Designing an antibody Fv against a DUF1659 protein

The binder covers a largely hydrophobic surface where a helix lies beside a strand and its adjoining loop, on a DUF1659 domain-containing protein from Lactobacillaceae.

Target: MQASFKANKLQLNGTSELHPNGYRRNFNNLIEKPEPTAVQSFAEAIASLTGEQIADGVLTTANNLQIA

Starting Fv: VH: QVQLVQSGAEVKKPGSSVKVSCKASGGSLYDHLMSWVRQAPGQGLEWMGWILRLIDRSNYAQKFQGRVIITADESSNTAYMELNSLKSEDTAVYYCAKVNIFPGLYPSDGDDDNLIIWGQGTMVTVSS VL: DIVLTQTPLSLPVSLGDQASISCRSSQSLLNSFLNNYLHWYLQKPGQSPKLLIYKISERASGVPDRFSGSGSGTDFTLKISRVEAEDLGVYFCSQIDKYGPETFGAGTKLELK

Backbone model:
């Protein structure tokens, strides 16, 4: 059985004035193995553009499986 | 190569509206900043606004606030700019641009060093 | 708003000359969001602007190596080591500001003496 990269998903967790107890943004279709600096810059840009405070996130990798 | 193809030239009367389309031949509009810039005859480039569907945000230049509406339809891979209450000074070539502001995070448009792709321009003439 | 000031506004040259165009920003472009997104374009008569240099110094695909960009912070330079006829036109610098507008320099017309 072989696996191949399909996609990465990124969830950014934070807060905003409208959501002081928590707020999540989901981003799909990221490239395979983005550099940590690219992820950090993206999070900072999102925070700047939305006025949100970003605390942490989750990167989820999806793979295709070749069973036959 | 991804290309941006804009709708054809238009001749408009003062007080009317124009809606220019900008269709991408491939790639995604969702994770790119779609920007609109115009150039009056013999003048420099003037930014009108952008839309970023990734976060559902638009930003318009103060000069155009209230007159411009920028939208994007991902199913047709097309962005639109509508300018209302046209005046003679709105006579210009209108450009769309597709900007990769998150390089190294989202797939590129087939050419990794092309951060910005421009449409061919749409001449809008406003005359009585 | 970040203002980009280009000098000179007109640059007469002979073919084969070296050319140098300056772009100065009213604020430093060294922040995490901007990540030095100072770009250079060439616009030939009757055409849309074409990207030449992105991120200060990176040549776009198909751009000859006689074009080079340099600078940091507030001062940026585009150089052409040996001007050819196809290089004539108007050169613009540009940047994208956080929350704000894209801004463009006024342009430098590279023209024959």
């Amino acid at each position: 059985m072989q696996a191949s990269f399909k996609a990465n998903k990124l969830q950014l967790n934070g807060t905003s004035e409208l959501h002081p107890n928590g707020y999540r943004r989901n981003f799909n279709n990221l490239i395979e193995k983005p550099e940590p600096t690219a992820v950090q810059s993206f999070a900072e840009a999102i925070a700047s553009l939305t006025g949100e405070q970003i605390a942490d996130g989750v990167l989820t990798t999806a793979n295709n499986l070749q069973i036959a | 190569q991804v290309q941006l193809v804009q709708s054809g030239a238009e001749v408009k009367k003062p007080g009317s509206s124009v809606k220019v389309s900008c269709k991408a031949s491939g790639g995604s509009l969702y994770d790119h900043l779609m920007s609109w810039v115009r150039q009056a005859p013999g003048q420099g480039l003037e930014w009108m606004g952008w839309i970023l569907r990734l976060i559902d945000r638009s930003n318009y230049a103060q000069k155009f606030q209230g007159r411009v509406i920028i939208t994007a339809d991902e199913s047709s891979n097309t962005a639109y700019m509508e300018l209302n209450s046209l005046k003679s000074e709105d006579t210009a070539v209108y450009y769309c641009a597709k900007v990769n502001i998150f390089p190294g995070l989202y797939p590129s448009d087939g050419d990794d060093d092309n951060l910005i792709i421009w449409g061919q321009g749409t001449m809008v003439t406003v005359s009585s | 708003d970040i203002v980009l000031t280009q000098t000179p506004l007109s640059l007469p040259v002979s073919l084969g000359d070296q050319a140098s165009i300056s772009c100065r920003s009213s604020q430093s472009l060294l922040n995490s969001f901007l990540n030095n997104y100072l770009h250079w374009y060439l616009q030939k008569p009757g055409q849309s602007p074409k990207l030449l240099i992105y991120k200060i110094s990176e040549r776009a695909s198909g751009v000859p190596d006689r074009f080079s960009g340099s600078g940091s912070g507030t001062d940026f330079t585009l150089k052409i080591s040996r001007v050819e006829a196809e290089d004539l036109g108007v050169y613009f610098c540009s940047q994208i500001d956080k929350y704000g507008p894209e801004t463009f320099g006024a342009g430098t017309k590279l023209e024959l003496k």

Binder residues carry HC (heavy chain) or LC (light chain) and are numbered sequentially along each chain; unprefixed residues are the target's. All structures and binding outcomes are computed, and none is checked by experiment. Each step modifies the baseline, the best design so far.

1. HC Ile55 to Val, HC Leu105 to Gly, LC Phe33 to Tyr and LC Tyr99 to Arg give a variant predicted to bind more weakly. HC Leu105 lies against Leu30, Pro34, Val39 and Phe42 and shares a backbone hydrogen bond with Ile31; glycine keeps none of this, a plausible cost. LC Tyr33 shifts from Ala45 and Leu49 to Glu44, and LC Arg99 lacks the tyrosine's hydrogen bond to the Ser48 backbone.

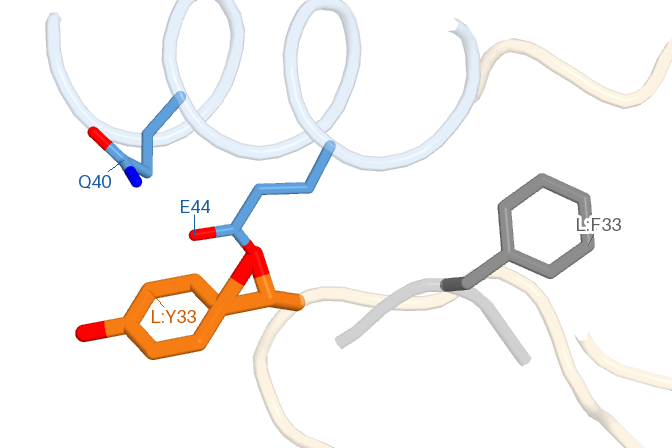
LC Phe33 to Tyr near Gln40 and Glu44, with the old binder overlaid on the new pose (old side chain gray, new orange, target blue). Each close-up shows one of several predicted models, with close polar atoms joined by dashes; the text goes by what most predictions agree on, which may be fewer bonds.

2. With HC Leu52 to Met and HC Tyr106 to His, predicted binding is weaker. In CDR-H3, histidine trades the tyrosine's packing against Asn29, Leu30 and Phe42 for a hydrogen bond to the Asn29 backbone. HC Met52, like the leucine, only grazes Leu49. Either substitution could be responsible.

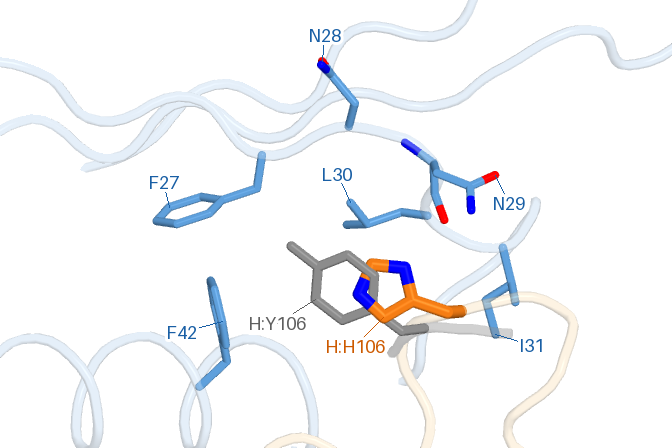
HC Tyr106 to His beside Asn29, Leu30 and Phe42.

3. HC Arg57 to His, HC Phe102 to Tyr, HC Tyr106 to Trp and LC Tyr99 to Asp are together predicted to weaken binding. HC Trp106 reaches Phe27 and hydrogen-bonds to the Asn28 backbone, HC Tyr102 adds Ala45, and HC His57 removes a like charge near Arg25. Against these apparent gains, LC Asp99 gives up the tyrosine's hold on Ser48, and HC Leu105 slips off Leu30 and Pro34.

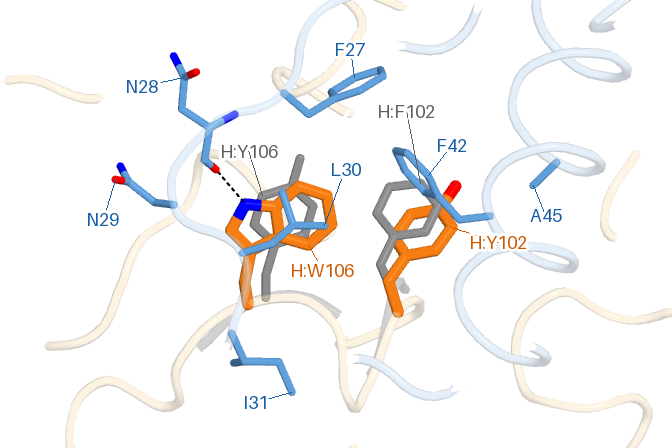
HC Tyr106 to Trp and HC Phe102 to Tyr near Phe27, Phe42 and Ala45.

4. Combining HC Trp50 to Phe, HC Leu54 to Phe, HC Tyr106 to Trp and LC Phe33 to Trp leaves predicted binding about the same. HC Phe54 keeps Phe27 and Phe42, and HC Trp106 adds Phe27 and the Asn28 hydrogen bond, so both sites seem to accept large aromatics. Reduced contact with Leu49 from HC Phe50 and LC Trp33 may offset any gain.

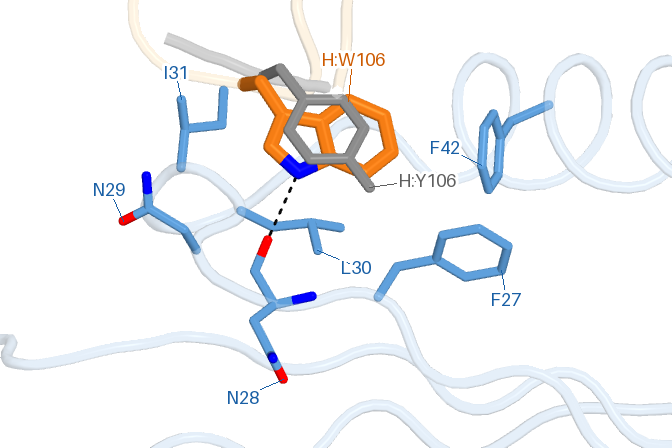
HC Tyr106 to Trp beside Phe27, Asn28 and Phe42.

5. After HC Leu105 to Trp, LC Ser32 to Tyr, LC Phe33 to Ile and LC Tyr99 to Leu, the Fv is predicted to bind much more weakly. No reliable pose emerges, so the new contacts are unknown. Tryptophan may be too bulky for the leucine's site, but the LC also loses its aromatics facing the helix.

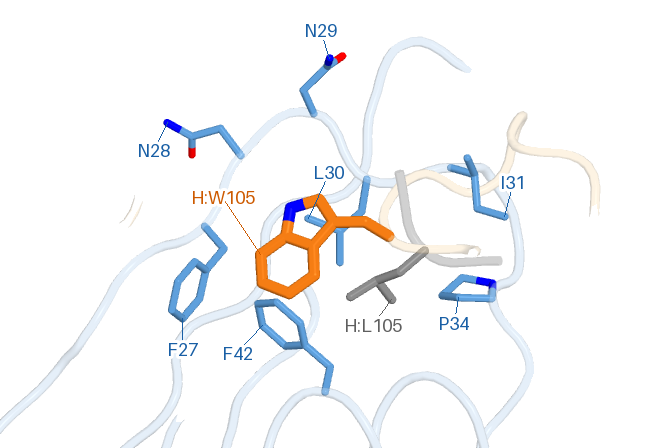
HC Leu105 to Trp, overlaid on the earlier pose near Leu30, Pro34 and Phe42.

6. HC Leu54 to Ala, HC Phe102 to Tyr, HC Tyr106 to Thr and LC Ser32 to Asn yield weaker predicted binding. HC Tyr102 stays on Phe42, but HC Ala54 and HC Thr106 no longer reach it. New hydrogen bonds to Arg25 and Asn28 apparently cannot replace that hydrophobic burial.

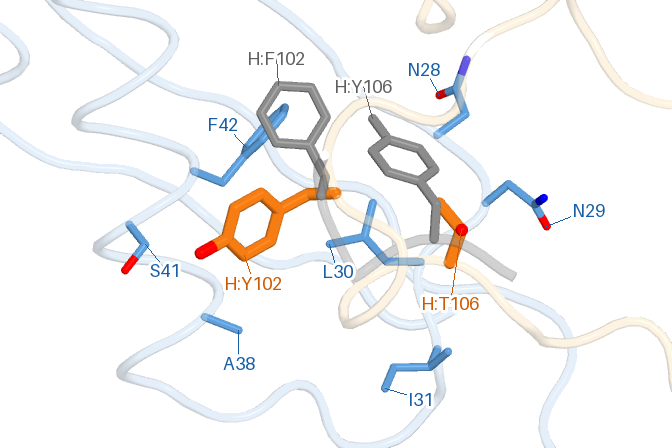
HC Tyr106 to Thr and HC Phe102 to Tyr around Asn29, Leu30 and Phe42.

7. A variant with HC Arg57 to Lys, HC Tyr106 to His, LC Ser32 to Tyr and LC Tyr99 to Arg is predicted to bind about as tightly as the baseline. Histidine makes the same trade as in step 2, and the Ser48 hydrogen bond goes, so neither loss is necessarily decisive. HC Lys57 settling against Leu49 and HC Phe102 reaching Ile46 may compensate.

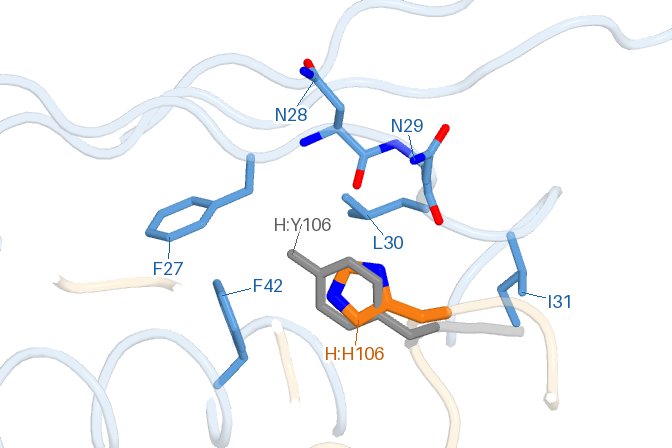
HC Tyr106 to His near Phe27, Asn29 and Phe42.

8. HC Gly104 to Leu, HC Leu105 to Pro, LC Phe33 to Val and LC Tyr99 to Phe are predicted to make binding much weaker. The complex cannot be modelled with confidence. Proline lacks an amide hydrogen and could disrupt the backbone pairing with Ile31, while replacing the neighbouring glycine may strain the loop.

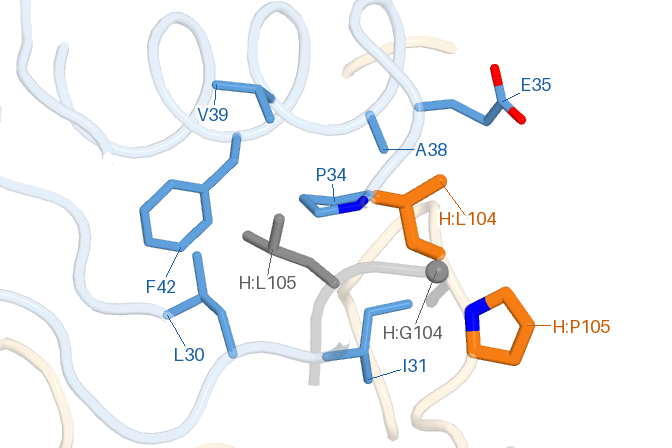
HC Leu105 to Pro and HC Gly104 to Leu, overlaid on the earlier pose near Ile31, Pro34 and Ala38.

9. With HC Leu54 to Ser and HC Ile55 to Leu, predicted binding is far weaker, and the pose is uncertain. In the baseline, this CDR-H2 pair covers Phe27, Phe42, Leu49 and Thr50. A small polar serine probably suits the two phenylalanines poorly, although the neighbour's altered branching may also matter.

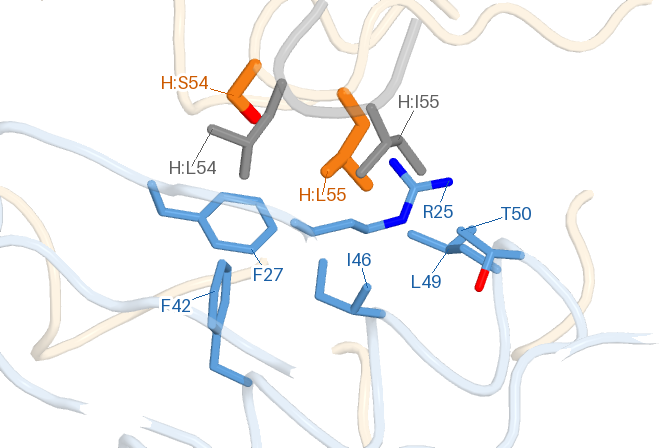
HC Ile55 to Leu and HC Leu54 to Ser near Phe27, Phe42, Leu49 and Thr50.

10. HC Met34 to Ile with HC Arg57 to Thr leaves predicted binding essentially unchanged. HC 34 makes no lasting target contact either way. Threonine removes the positive charge near Arg25 and merely brushes Leu49, suggesting that the repulsion costs little.

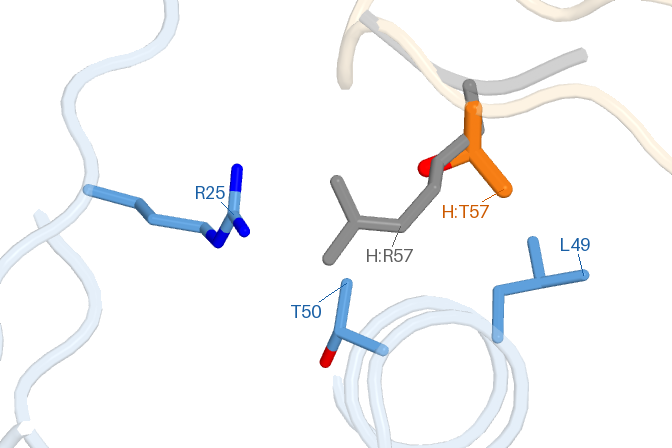
HC Arg57 to Thr near Arg25, Leu49 and Thr50.

11. HC Ser28 to Thr, HC Leu105 to Ile, LC Asn31 to Gly and LC Ser32 to Gly give a variant predicted to bind more tightly, which becomes the baseline. HC Ile105 keeps Leu30, Val39, Phe42 and the Ile31 backbone bond, exchanging Pro34 for Ala38. Its β-branched side chain may favor an extended backbone. The other substitutions make no stable target contact but could reshape their loops, so the credit stays with the set.

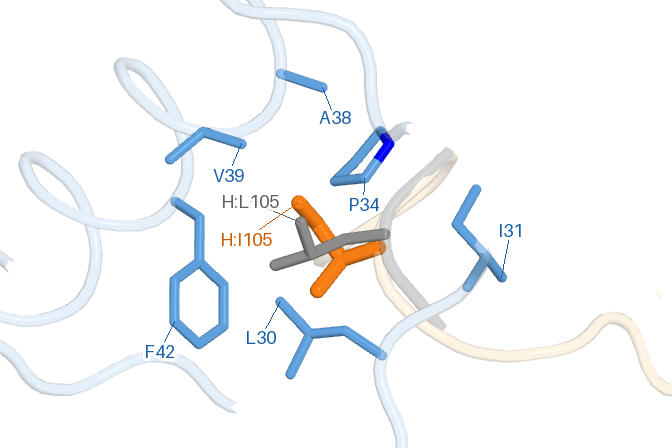
HC Leu105 to Ile among Leu30, Ala38, Val39 and Phe42.

12. On this baseline, HC Leu54 to Met and HC Ile105 to Phe weaken predicted binding. Methionine retains Phe27 and Phe42, while phenylalanine keeps the isoleucine's partners and adds Pro34. The contacts do not explain the decline.

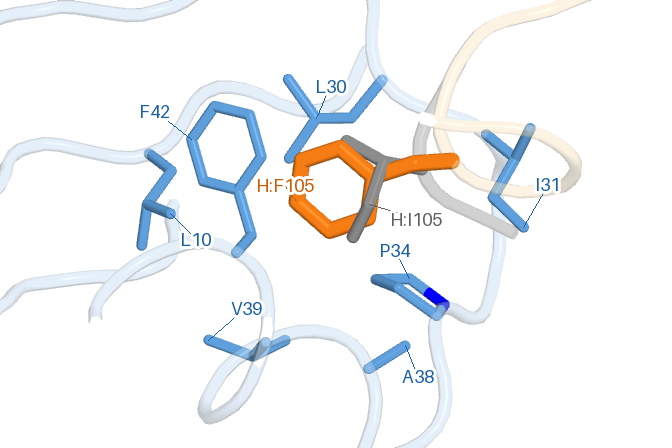
HC Ile105 to Phe among Leu30, Pro34, Val39 and Phe42.

13. With HC Arg57 to Lys, HC Gly104 to Glu, HC Tyr106 to Ser and LC Phe33 to Thr, the Fv is predicted to bind far more weakly. HC Ser106 abandons Leu30 and Phe42, LC Thr33 leaves Ala45 and Leu49 for Glu44, and HC Trp50 loses Leu49. HC Lys57 lacks the hydrogen bond that the baseline's arginine makes to the Thr50 backbone. Uncovering so much hydrophobic surface is the likely cost.

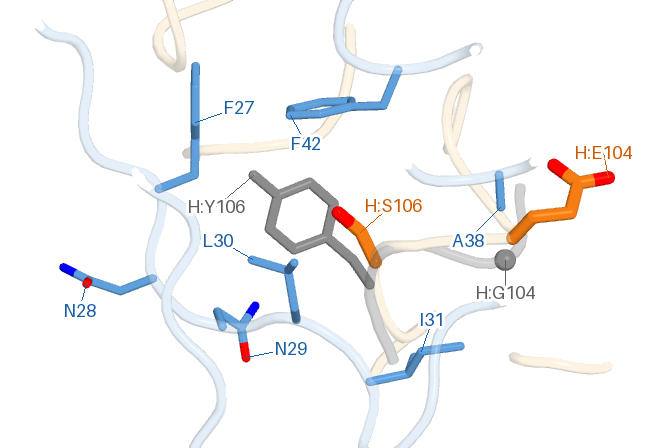
HC Tyr106 to Ser and HC Gly104 to Glu near Leu30, Ile31, Ala38 and Phe42.

14. HC Phe102 to Tyr, HC Pro103 to Gly, HC Gly104 to Asp and HC Tyr106 to Val lead to much weaker predicted binding, without a dependable pose. Replacing the Pro-Gly pair may change the turn that presents HC Ile105, and valine has less reach than tyrosine toward Phe42.

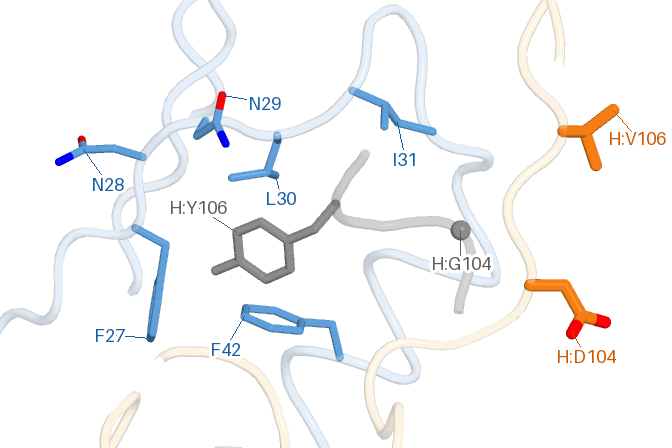
HC Tyr106 to Val and HC Gly104 to Asp, overlaid on the earlier pose near Leu30, Ile31 and Phe42.

15. With HC Ile101 to Leu and LC Pro101 to Arg, the Fv is predicted to bind more tightly, and both are carried forward. HC 101 still only skims Leu49, LC 101 stays off the target, and LC Tyr99 actually loses its packing against Ser48. The contacts offer no explanation; an indirect effect on the CDR3 loops is possible.

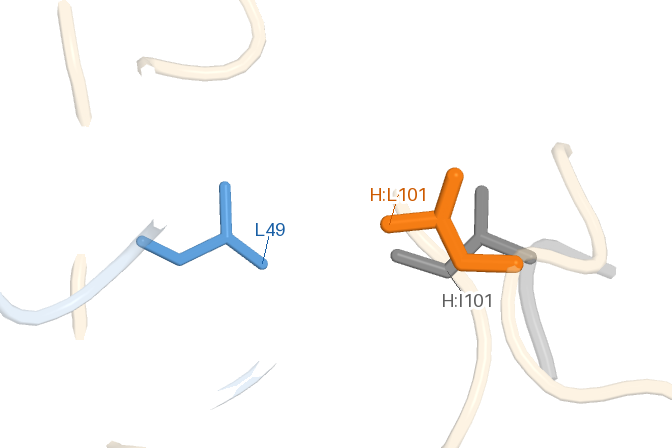
HC Ile101 to Leu beside Leu49.

16. HC Ile55 to Asp and HC Pro107 to Ser make predicted binding much weaker. Aspartate forms a salt bridge with Arg25, but loses Ile46 and sits near the like-charged Glu52. Serine replaces the proline's packing against Asn29 and Ile31 with hydrogen bonds to the backbone of Asn29 and Leu30, while HC Leu54 leaves Phe42. The new polar bonds apparently fail to repay the lost packing.

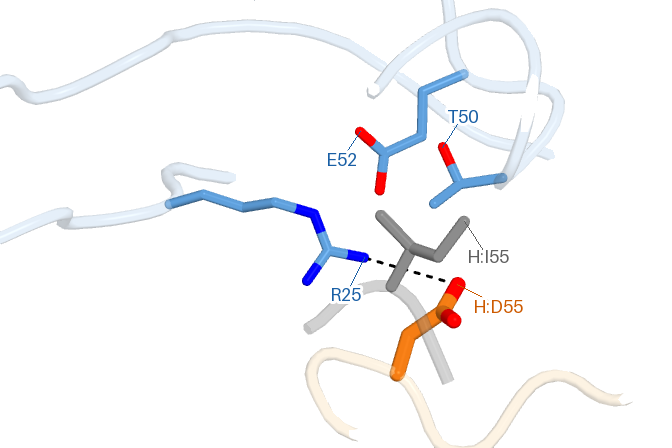
HC Ile55 to Asp near Arg25, Thr50 and Glu52.

17. LC Leu30 to Glu and LC Leu38 to Phe leave predicted binding about level, so the baseline stands. Neither position engages the target before or after.

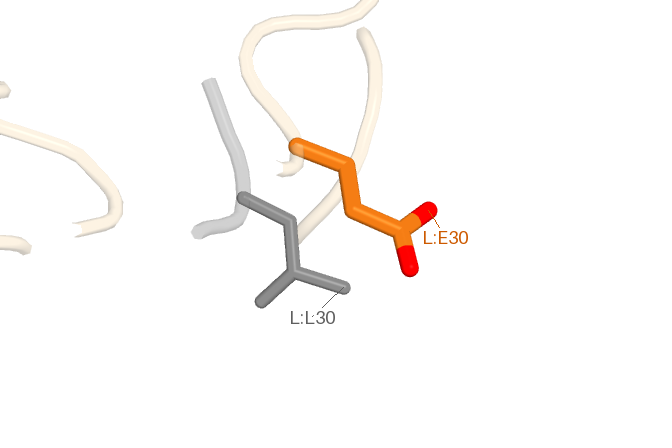
LC Leu30 to Glu, with no target residue close enough to draw.

The best design comes from step 15 and includes the substitutions from step 11. It is predicted to bind much more tightly than the starting Fv, with moderate confidence in the interface.

Final Fv: VH: QVQLVQSGAEVKKPGSSVKVSCKASGGTLYDHLMSWVRQAPGQGLEWMGWILRLIDRSNYAQKFQGRVIITADESSNTAYMELNSLKSEDTAVYYCAKVNLFPGIYPSDGDDDNLIIWGQGTMVTVSS VL: DIVLTQTPLSLPVSLGDQASISCRSSQSLLGGFLNNYLHWYLQKPGQSPKLLIYKISERASGVPDRFSGSGSGTDFTLKISRVEAEDLGVYFCSQIDKYGRETFGAGTKLELK

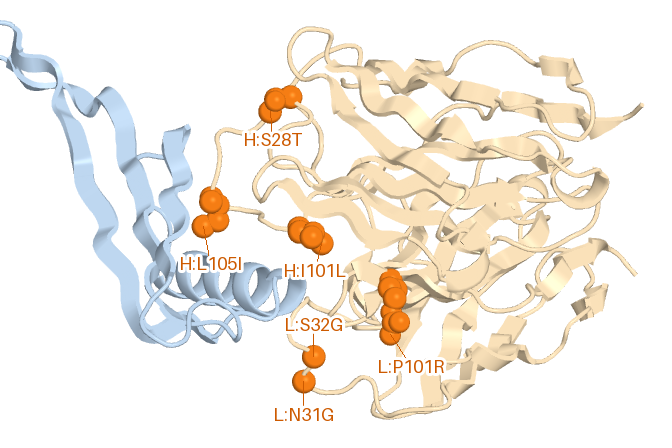
The final complex, with the target pale blue, the binder pale orange and substituted side chains as orange spheres.

The predictions favor a binder that surrounds Phe42 with hydrophobic side chains: HC Leu54, HC Phe102, HC Ile105 and HC Tyr106. HC 105 appears best as a branched aliphatic with its backbone paired to Ile31, while HC 106 suits an aromatic, with HC Pro107 beside it against Asn29 and Ile31. Along the helix, HC Trp50 covers Leu49, HC Ile55 covers Ile46 and Thr50, and LC Phe33, LC Leu34 and LC Lys98 meet Ala45 and Ser48. HC 57 seems more permissive.

Although the substitutions are never tested singly, the predictions argue against small or polar replacements at HC 54 and HC 106, glycine, proline or large rings at HC 105, and disturbing HC Gly104. They favor preserving hydrophobic packing over trading it for hydrogen bonds or a salt bridge, and looking for gains in conservative changes and neighbouring loop positions.